# Redesigning an antibody Fv against a Bacteroidota general stress protein

The target was a general stress protein from Bacteroidota, or possibly one domain of it: MFHIMKTSEDLQAALDASQEKPIVIFKHSATCPFSAAAQIEVAHAKHDLDVYGIVLQYTPDLKMEIAEKLDVEHQSPQAITVYKGKAVNHYWRGDIQERTLKNEVKELTEA

The starting Fv, with its heavy chain (HC) and light chain (LC) each numbered sequentially: VH: QVQLVQSGGGVVQPGRSLKLSCLASGYSGNNFGMNWVKQRPGRGLEWIGRIYINVGIVHYNQDFKDRFTISRDKSKNTLYLQMNSLRPEDTAVYYCARQEGRYLADWGQGTLVTVSS VL: DIQMTQSPSTLSASVGDRVTITCKASENIYNGLSWYQQKPGKAPKLLIYGASRLQTGVPSRFSGSGSGTDFTLTISSLQPDDFATYYCGQWEQPEGTFGQGTKVEVK

Here is the predicted structure of the unmutated complex.
């Protein structure tokens, strides 16, 4: 499932959803070639995972709020695995891959 | 800059237990997976396990799962490796390492454990 | 577990040589390979992640290539500081594994 975030309330809803199961926050750059490749991977991952995305050019305040609330340095593009309202890991550029995201969510839920 | 400072090593007899510590400091030092890695003298690197600090979930290498326990104390930014029923083959340098993505970005200085009669 | 096999185990080289070390995974790990350098008495240090991306502060004479199961670390012109043992590692699967290491020593 894919959710677009535009506001702080959208981010809070994503963090609340992460209490039940791991989610992925995806920071997309509309002008970056690496982000286009990452977007294809995320488009595949959303069939099995809950993805909450922003487009960095449209939501600059939310970009920084995510980094501050999750205590994860901003990268572009970036995918952050979030569970129980906390960052667990992050992936940048070519490391943003469907299989990698699915494997980590599986590890977190099969404790 | 992330720094990992290790302690708790030493010489112990077979069958005894030992607890190693790894103190993390610096920005975001405890946010991600923290790993323990074993290196026997003159040998390569062997992964022991990982704890996701923020959520407390641990994953072990099967070879270590029955005798080694990974834990943390979030209030002290410290992670631990509890080693039980120690054997001579456990003689090694033990590293803690901070994971980002799929790689170990920051490493502690290592702690020597010697198991001998 | 995914097994990582490095070649060669030991390599003798001179300053200025082009050095190539290979790493083979028993299963497809896509680009999920990292390279580490370890000098005697010191902790390993990350050189390359994502098969080909240099970690901050790593000299440009280091490069990585490959994907899938076959990977290569190249040092274009060996320097005195580069005599060390090199390890590949993977975390594509939750259980991480390392290659057995390649020692690069003075010829």
């Amino acid at each position: 499932m894919f959710h677009i975030m535009k506001t702080s309330e959208d981010l809070q809803a994503a963090l609340d959803a992460s209490q039940e199961k791991p989610i992925v926050i995806f920071k997309h750059s509309a002008t970056c070639p690496f982000s286009a490749a990452a977007q294809i991977e995320v488009a595949h991952a959303k069939h099995d995972l809950d993805v909450y995305g922003i487009v960095l050019q449209y939501t600059p305040d939310l970009k920084m709020e995510i980094a501050e609330k999750l205590d994860v340095e901003h990268q572009s593009p970036q995918a952050i695995t979030v569970y129980k309202g906390k960052a667990v890991n992050h992936y940048w550029r070519g490391d943003i891959q469907e299989r990698t995201l699915k494997n980590e969510v599986k590890e977190l839920t099969e404790a | 800059q992330v720094q990992l400072v290790q302690s708790g090593g030493g010489v112990v007899q077979p069958g005894r237990s030992l607890k190693l510590s790894c103190l993390a400091s610096g920005y975001s030092g405890n946010n991600f997976g923290m790993n323990w890695v074993k290196q026997r003298p003159g040998r390569g690197l062997e992964w022991i396990g990982r704890i996701y600090i923020n959520v407390g979930i641990v994953h072990y290498n099967q070879d270590f799962k029955d005798r080694f326990t990974i834990s943390r104390d979030k209030s002290k930014n410290t992670l631990y490796l509890q080693m039980n029923s120690l054997r001579p083959e456990d003689t090694a340098v033990y590293y803690c390492a901070r994971q980002e993505g799929r790689y170990l970005a920051d490493w502690g200085q290592g702690t020597l454990v010697t198991v001998s009669s | 577990d995914i097994q990582m096999t490095q070649s060669p185990s030991t390599l003798s080289a001179s300053v200025g040589d082009r050095v190539t070390i290979t790493c083979k995974a028993s299963e497809n790990i896509y680009n999920g390979l990292s390279w580490y350098q370890q000098k005697p008495g010191k902790a390993p240090k990350l050189l390359i992640y994502g098969a080909s991306r240099l970690q901050t502060g790593v000299p440009s004479r280091f490069s990585g290539s490959g994907s899938g199961t076959d990977f290569t670390l190249t040092i274009s012109s060996l320097q005195p500081d580069d005599f060390a043992t090199y390890y590949c590692g993977q975390w594509e699967q939750p259980e991480g594994t390392f290659g057995q290491g390649t020692k690069v020593e003075v010829k």

All structures and binding outcomes here were computed predictions, not measurements.

## Trial 1: LC p.Arg53Gln

Under LC p.Arg53Gln, the predicted affinity did not move appreciably. In CDR-L2, Arg53 had rested against the target's Trp92 and Arg93, putting two positive charges close together. Glutamine removed that repulsion but only grazed Arg93, and HC Ser28 lost its hydrogen bond to the target's Asp71. The gain and the losses may have cancelled. The starting design remained the incumbent, the best design so far.

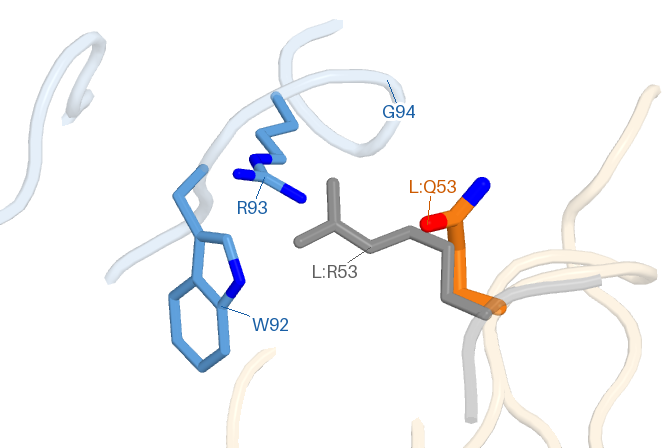
LC p.Arg53Gln beside target Trp92, Arg93 and Gly94, with the old side chain in gray, the new one in orange and the target's residues in blue. These views use one predicted model apiece and draw its polar contacts as dashes; the text goes by what most predictions agree on, which may be fewer bonds.

## Trial 2: LC p.Gly32Gln

LC p.Gly32Gln left the Fv a stronger predicted binder. Gly32, in CDR-L1, had no side chain to offer and no consistent contact with the target. Glutamine was long enough to hydrogen-bond to Thr100 on a target helix.

The heavy chain adjusted too. HC Arg102 traded a salt bridge with the target's Asp95 for one with Glu107 and gained a hydrogen bond to Tyr91. HC His59 bonded to the backbone of Glu107, while HC Tyr52 stopped packing against that residue. The benefit could have come from the new glutamine bond, these shifts, or both. This variant became the incumbent.

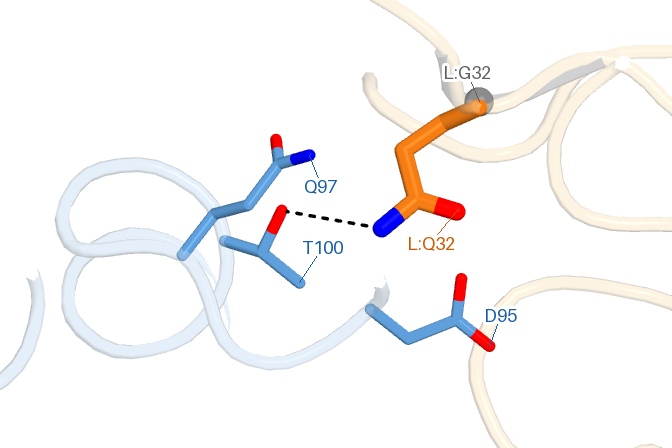
LC p.Gly32Gln with target Asp95, Gln97 and Thr100.

## Trial 3: LC p.Tyr30Phe

In the models, LC p.Tyr30Phe appeared to be neutral. Tyr30 of CDR-L1 lay against the target's Arg99, and phenylalanine did the same, suggesting that the hydroxyl added little. Elsewhere, HC Gly101 gained a backbone hydrogen bond with the target's His90, and LC Arg53 lost one to the backbone of Trp92. The incumbent kept its tyrosine.

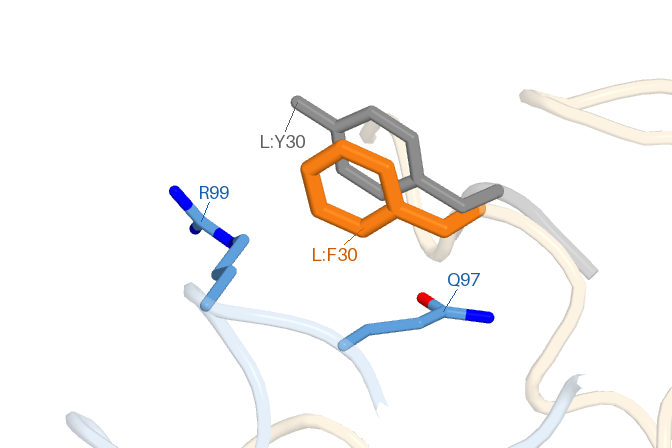
LC p.Tyr30Phe near target Gln97 and Arg99.

## Trial 4: HC p.Phe32Asp

The HC p.Phe32Asp variant was predicted to bind less strongly. Phe32, in CDR-H1, had covered a patch formed by the target's Val72, Val88, Asn89 and His90. Aspartate gave up that packing for a hydrogen bond to His90, while HC Glu100 lost its own bond to the same histidine.

A small, charged side chain is costly to strip of water and probably made a poor partner for the valines. New contacts elsewhere, including a salt bridge from HC Arg102 to the target's Glu104, did not make up the difference. The change was dropped.

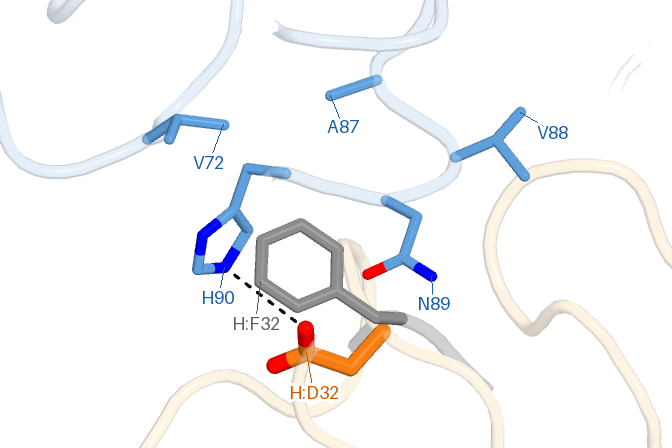
HC p.Phe32Asp with target Val72, Val88, Asn89 and His90.

## Trial 5: HC p.Tyr52Met

Under HC p.Tyr52Met, the computed affinity moved downward. Tyr52 of CDR-H2 had done two jobs, nestling against the target's Val88 and Leu108 and hydrogen-bonding to Glu104 and Glu107. Methionine kept the hydrophobic contacts but made no bonds to the glutamates. The site therefore seemed to need a polar tip as well as a nonpolar body, and tyrosine stayed.

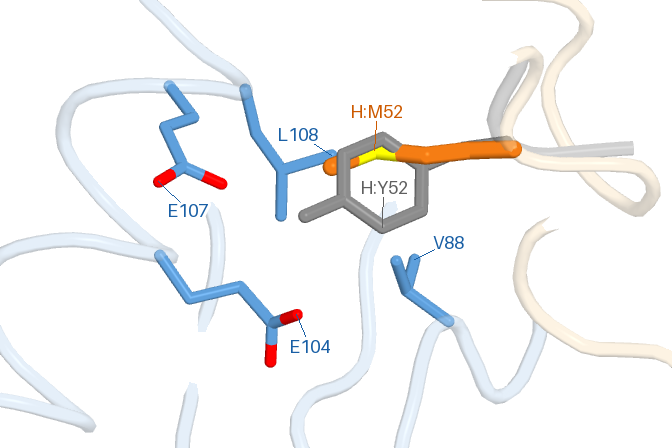
HC p.Tyr52Met among target Val88, Glu104, Glu107 and Leu108.

## Trial 6: HC p.Arg102Asn

HC p.Arg102Asn left the design a weaker binder in the prediction. From CDR-H3, Arg102 had leaned on and hydrogen-bonded to the target's Tyr91 while forming a salt bridge with Glu107. The shorter, uncharged asparagine merely brushed Tyr91 and Thr100, and HC His59 also lost its bond to the Glu107 backbone. Reach and positive charge both plausibly mattered beside this acidic stretch of helix. The incumbent stood.

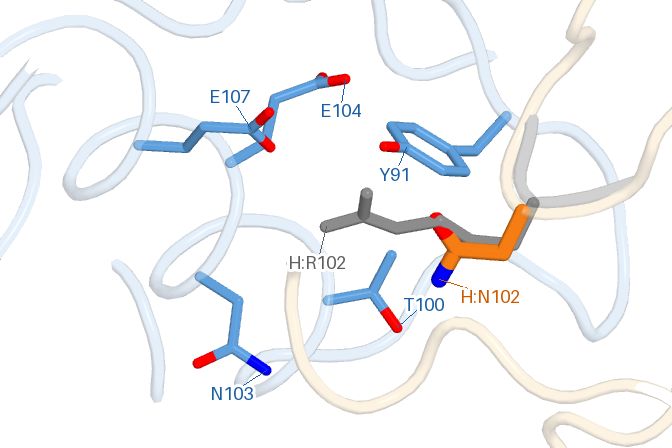
HC p.Arg102Asn with target Tyr91, Thr100, Glu104 and Glu107.

## Trial 7: HC p.Phe32Leu

HC p.Phe32Leu appeared to boost predicted binding. Leucine covered the same target residues as phenylalanine had: Val72, Val88, Asn89 and His90. HC Arg102 added a salt bridge to the target's Glu104, while Glu107 lost its salt bridge with HC Arg50 and its hydrogen bond with HC Tyr52.

These contacts did not clearly explain the gain, though the branched side chain may have fitted the patch more comfortably. Taken with the aspartate result, this suggested that the position needed hydrophobic bulk but not an aromatic ring. The new incumbent carried HC Leu32 alongside LC Gln32.

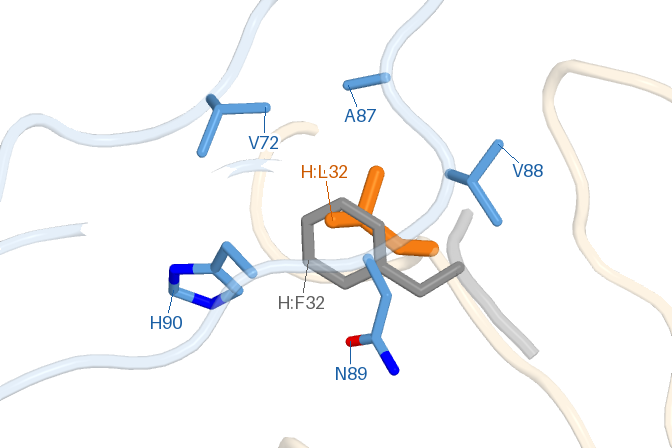
HC p.Phe32Leu with target Val72, Val88, Asn89 and His90.

## Trial 8: HC p.Asn30Ser

The HC p.Asn30Ser variant probably bound about as strongly, according to the models. Asn30 of CDR-H1 had hydrogen-bonded to Glu73 in a target loop, whereas the shorter serine made no lasting contact. That bond was apparently worth little, perhaps because water could replace it. The change was not kept.

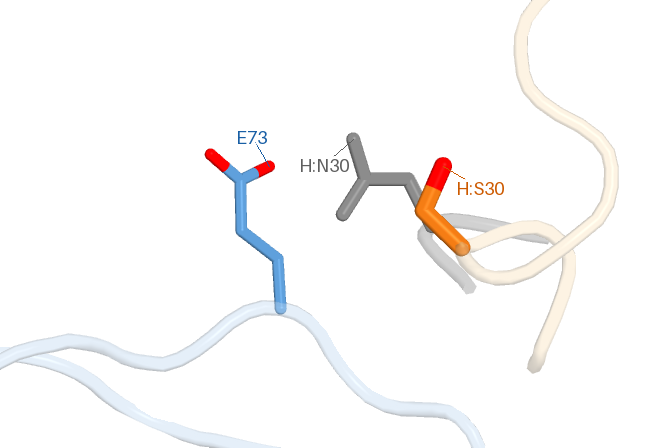
HC p.Asn30Ser beside target Glu73.

## Trial 9: HC p.Ser28Thr

Under HC p.Ser28Thr, the modelled affinity stayed about level. In the incumbent, Ser28 of CDR-H1 no longer engaged the target reliably. Threonine, larger by a methyl group, only skimmed the target's Asp71, probably too lightly to matter. Serine remained.

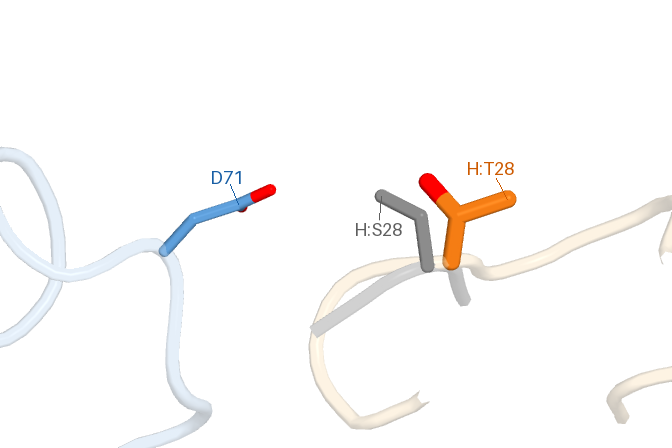
HC p.Ser28Thr beside target Asp71.

## Trial 10: HC p.Ser28Lys

HC p.Ser28Lys left the Fv an equally good predicted binder, or nearly so. Where serine had no firm partner, lysine formed a salt bridge with the target's Asp71. The charges matched, but an exposed ion pair often gains little once the costs of shedding water and fixing a flexible side chain are paid. That may have happened here, and the incumbent was unchanged.

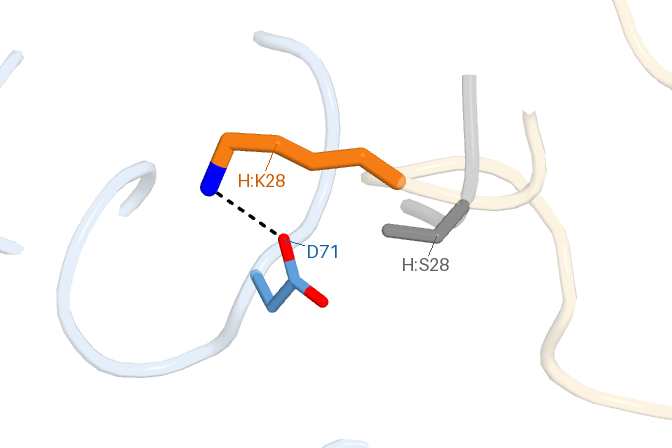
HC p.Ser28Lys beside target Asp71.

## Trial 11: LC p.Asn31Leu

By prediction, LC p.Asn31Leu appeared to be neutral. Asn31 of CDR-L1 had only glancing contact with the target's Gln97 and Arg99, and leucine had a similarly faint one with Gln97 alone. These polar neighbours presumably offered a hydrophobic side chain little to bury itself against. Asparagine was retained.

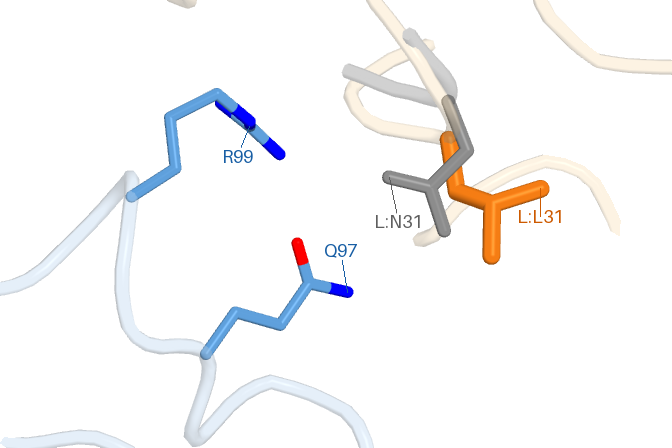
LC p.Asn31Leu near target Gln97 and Arg99.

## Trial 12: HC p.Gly29Ser

The HC p.Gly29Ser variant was expected to bind about as strongly as the incumbent. Both glycine and serine at this CDR-H1 position sat just at the edge of contact with the target's Asp71, Val72 and Glu73. There seemed to be room for a side chain, but the hydroxyl found no partner. The change was set aside.

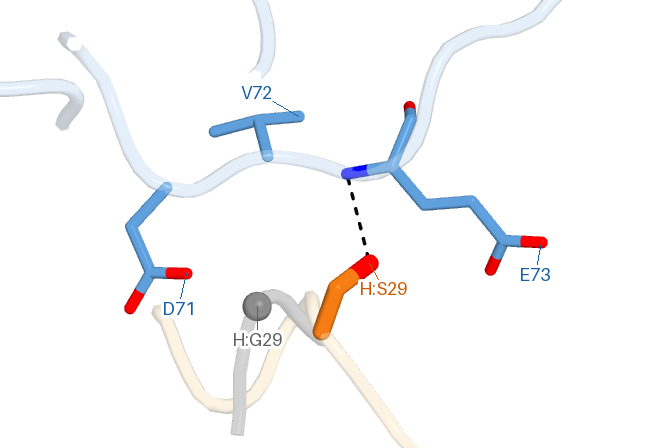
HC p.Gly29Ser along target Asp71, Val72 and Glu73.

## Trial 13: LC p.Tyr30Trp

Under LC p.Tyr30Trp, the predicted affinity hardly moved. Tryptophan rested against the target's Arg99 as tyrosine had, while HC Arg102 lost its salt bridge to Glu104. Aromatic rings make good partners for arginine, and tyrosine, phenylalanine and tryptophan all seemed to serve about equally here. The incumbent again kept tyrosine.

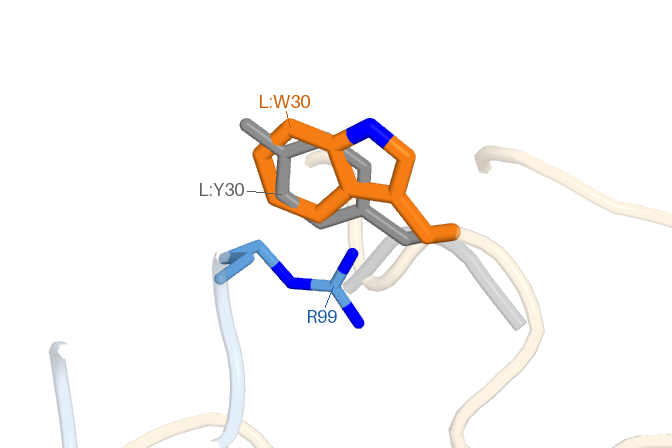
LC p.Tyr30Trp beside target Arg99.

## Trial 14: HC p.Arg102Ser

HC p.Arg102Ser left the design a far weaker predicted binder. In this incumbent, Arg102 formed salt bridges with the target's Glu104 and Glu107. Serine lost both and came only loosely near Tyr91 and Thr100.

The effect spread: LC Gln32 lost its bond to the target's Thr100, and HC Leu32 slipped off Val72. HC Arg50 and HC Tyr52 regained their bonds to Glu107, but that did not rescue the design. Together with the asparagine result, this pointed to the long, positive side chain as an anchor for the interface. Arginine stayed.

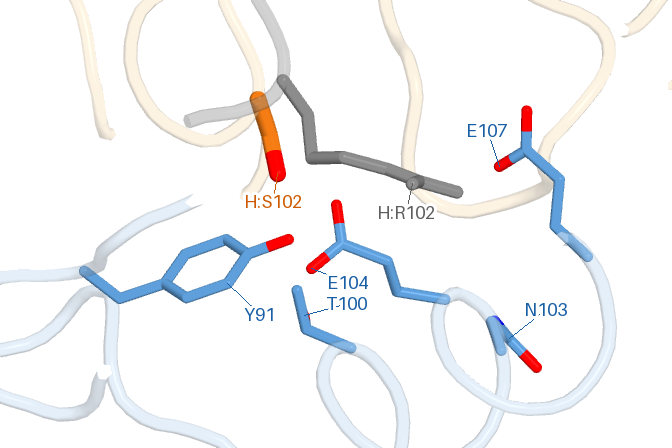
HC p.Arg102Ser with target Tyr91, Thr100, Glu104 and Glu107.

## Trial 15: HC p.Gly101Ser

HC p.Gly101Ser appeared to have little effect on modelled binding. Gly101 of CDR-H3 hydrogen-bonded to the target's Asn89 through its backbone. Serine preserved that bond and added contact with Tyr91 and Asp95. The useful interaction probably lay in the main chain, which both residues supplied, and the change was not adopted.

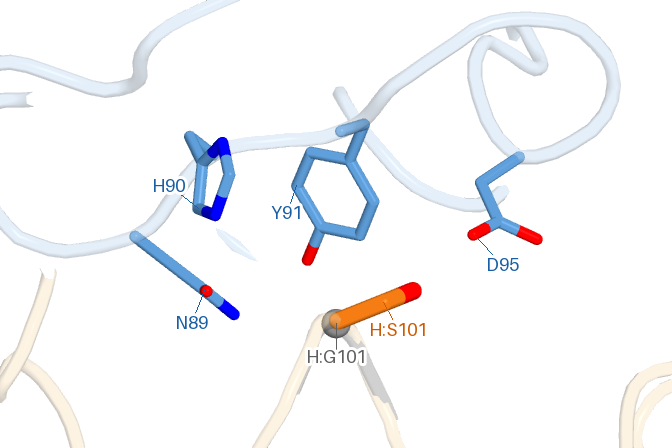
HC p.Gly101Ser with target Asn89, His90, Tyr91 and Asp95.

## Trial 16: HC p.Gly29Arg

The HC p.Gly29Arg variant probably bound about as strongly, going by the prediction. Glycine had only skirted the target's loop at Asp71 to Glu73. Arginine lay against Asp71 and Val72 and formed salt bridges with Glu68 and Asp71. The contacts did not explain why this earned nothing, although it echoed the lysine at HC position 28: pairing charges with this loop seemed to bring little net benefit. The incumbent kept its glycine.

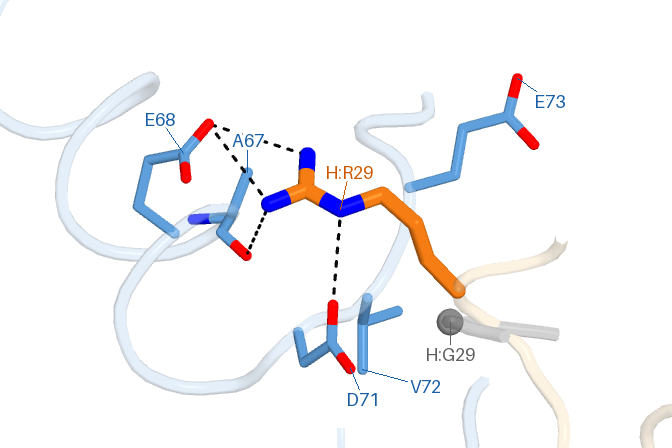
HC p.Gly29Arg with target Glu68, Asp71, Val72 and Glu73.

## The final design

The best design came from trial 7. It carried LC p.Gly32Gln and HC p.Phe32Leu, was predicted to bind better than the starting Fv, and had a confidently modelled interface.

Its sequence: VH: QVQLVQSGGGVVQPGRSLKLSCLASGYSGNNLGMNWVKQRPGRGLEWIGRIYINVGIVHYNQDFKDRFTISRDKSKNTLYLQMNSLRPEDTAVYYCARQEGRYLADWGQGTLVTVSS VL: DIQMTQSPSTLSASVGDRVTITCKASENIYNQLSWYQQKPGKAPKLLIYGASRLQTGVPSRFSGSGSGTDFTLTISSLQPDDFATYYCGQWEQPEGTFGQGTKVEVK

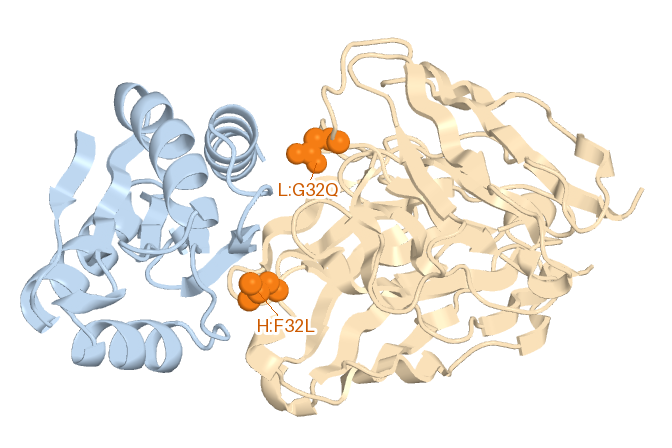
The final complex, with the target in pale blue, the Fv in pale orange and the side chains that differ from the start as orange spheres.

## What this target wants from a binder

The predictions favored a long, positive side chain at HC 102, where arginine met the target's Glu104 and Glu107. At HC 32 they favored a hydrophobic residue over the target's Val72 and Val88, with leucine ahead of phenylalanine. At HC 52, tyrosine combined packing against the target's Val88 and Leu108 with a hydrogen bond to Glu104. At LC 32, glutamine could reach the target's Thr100 where glycine could not.

Any of the aromatics tried suited LC 30 beside the target's Arg99, and either glycine or serine supplied the backbone bond from HC 101. The changes tried at HC 28 to 30, LC 31 and LC 53 brought no clear predicted gain, even when they added salt bridges or removed a repulsion.

The models argued against a short, neutral residue at HC 102, a negative charge at HC 32, and a purely hydrophobic replacement for HC Tyr52.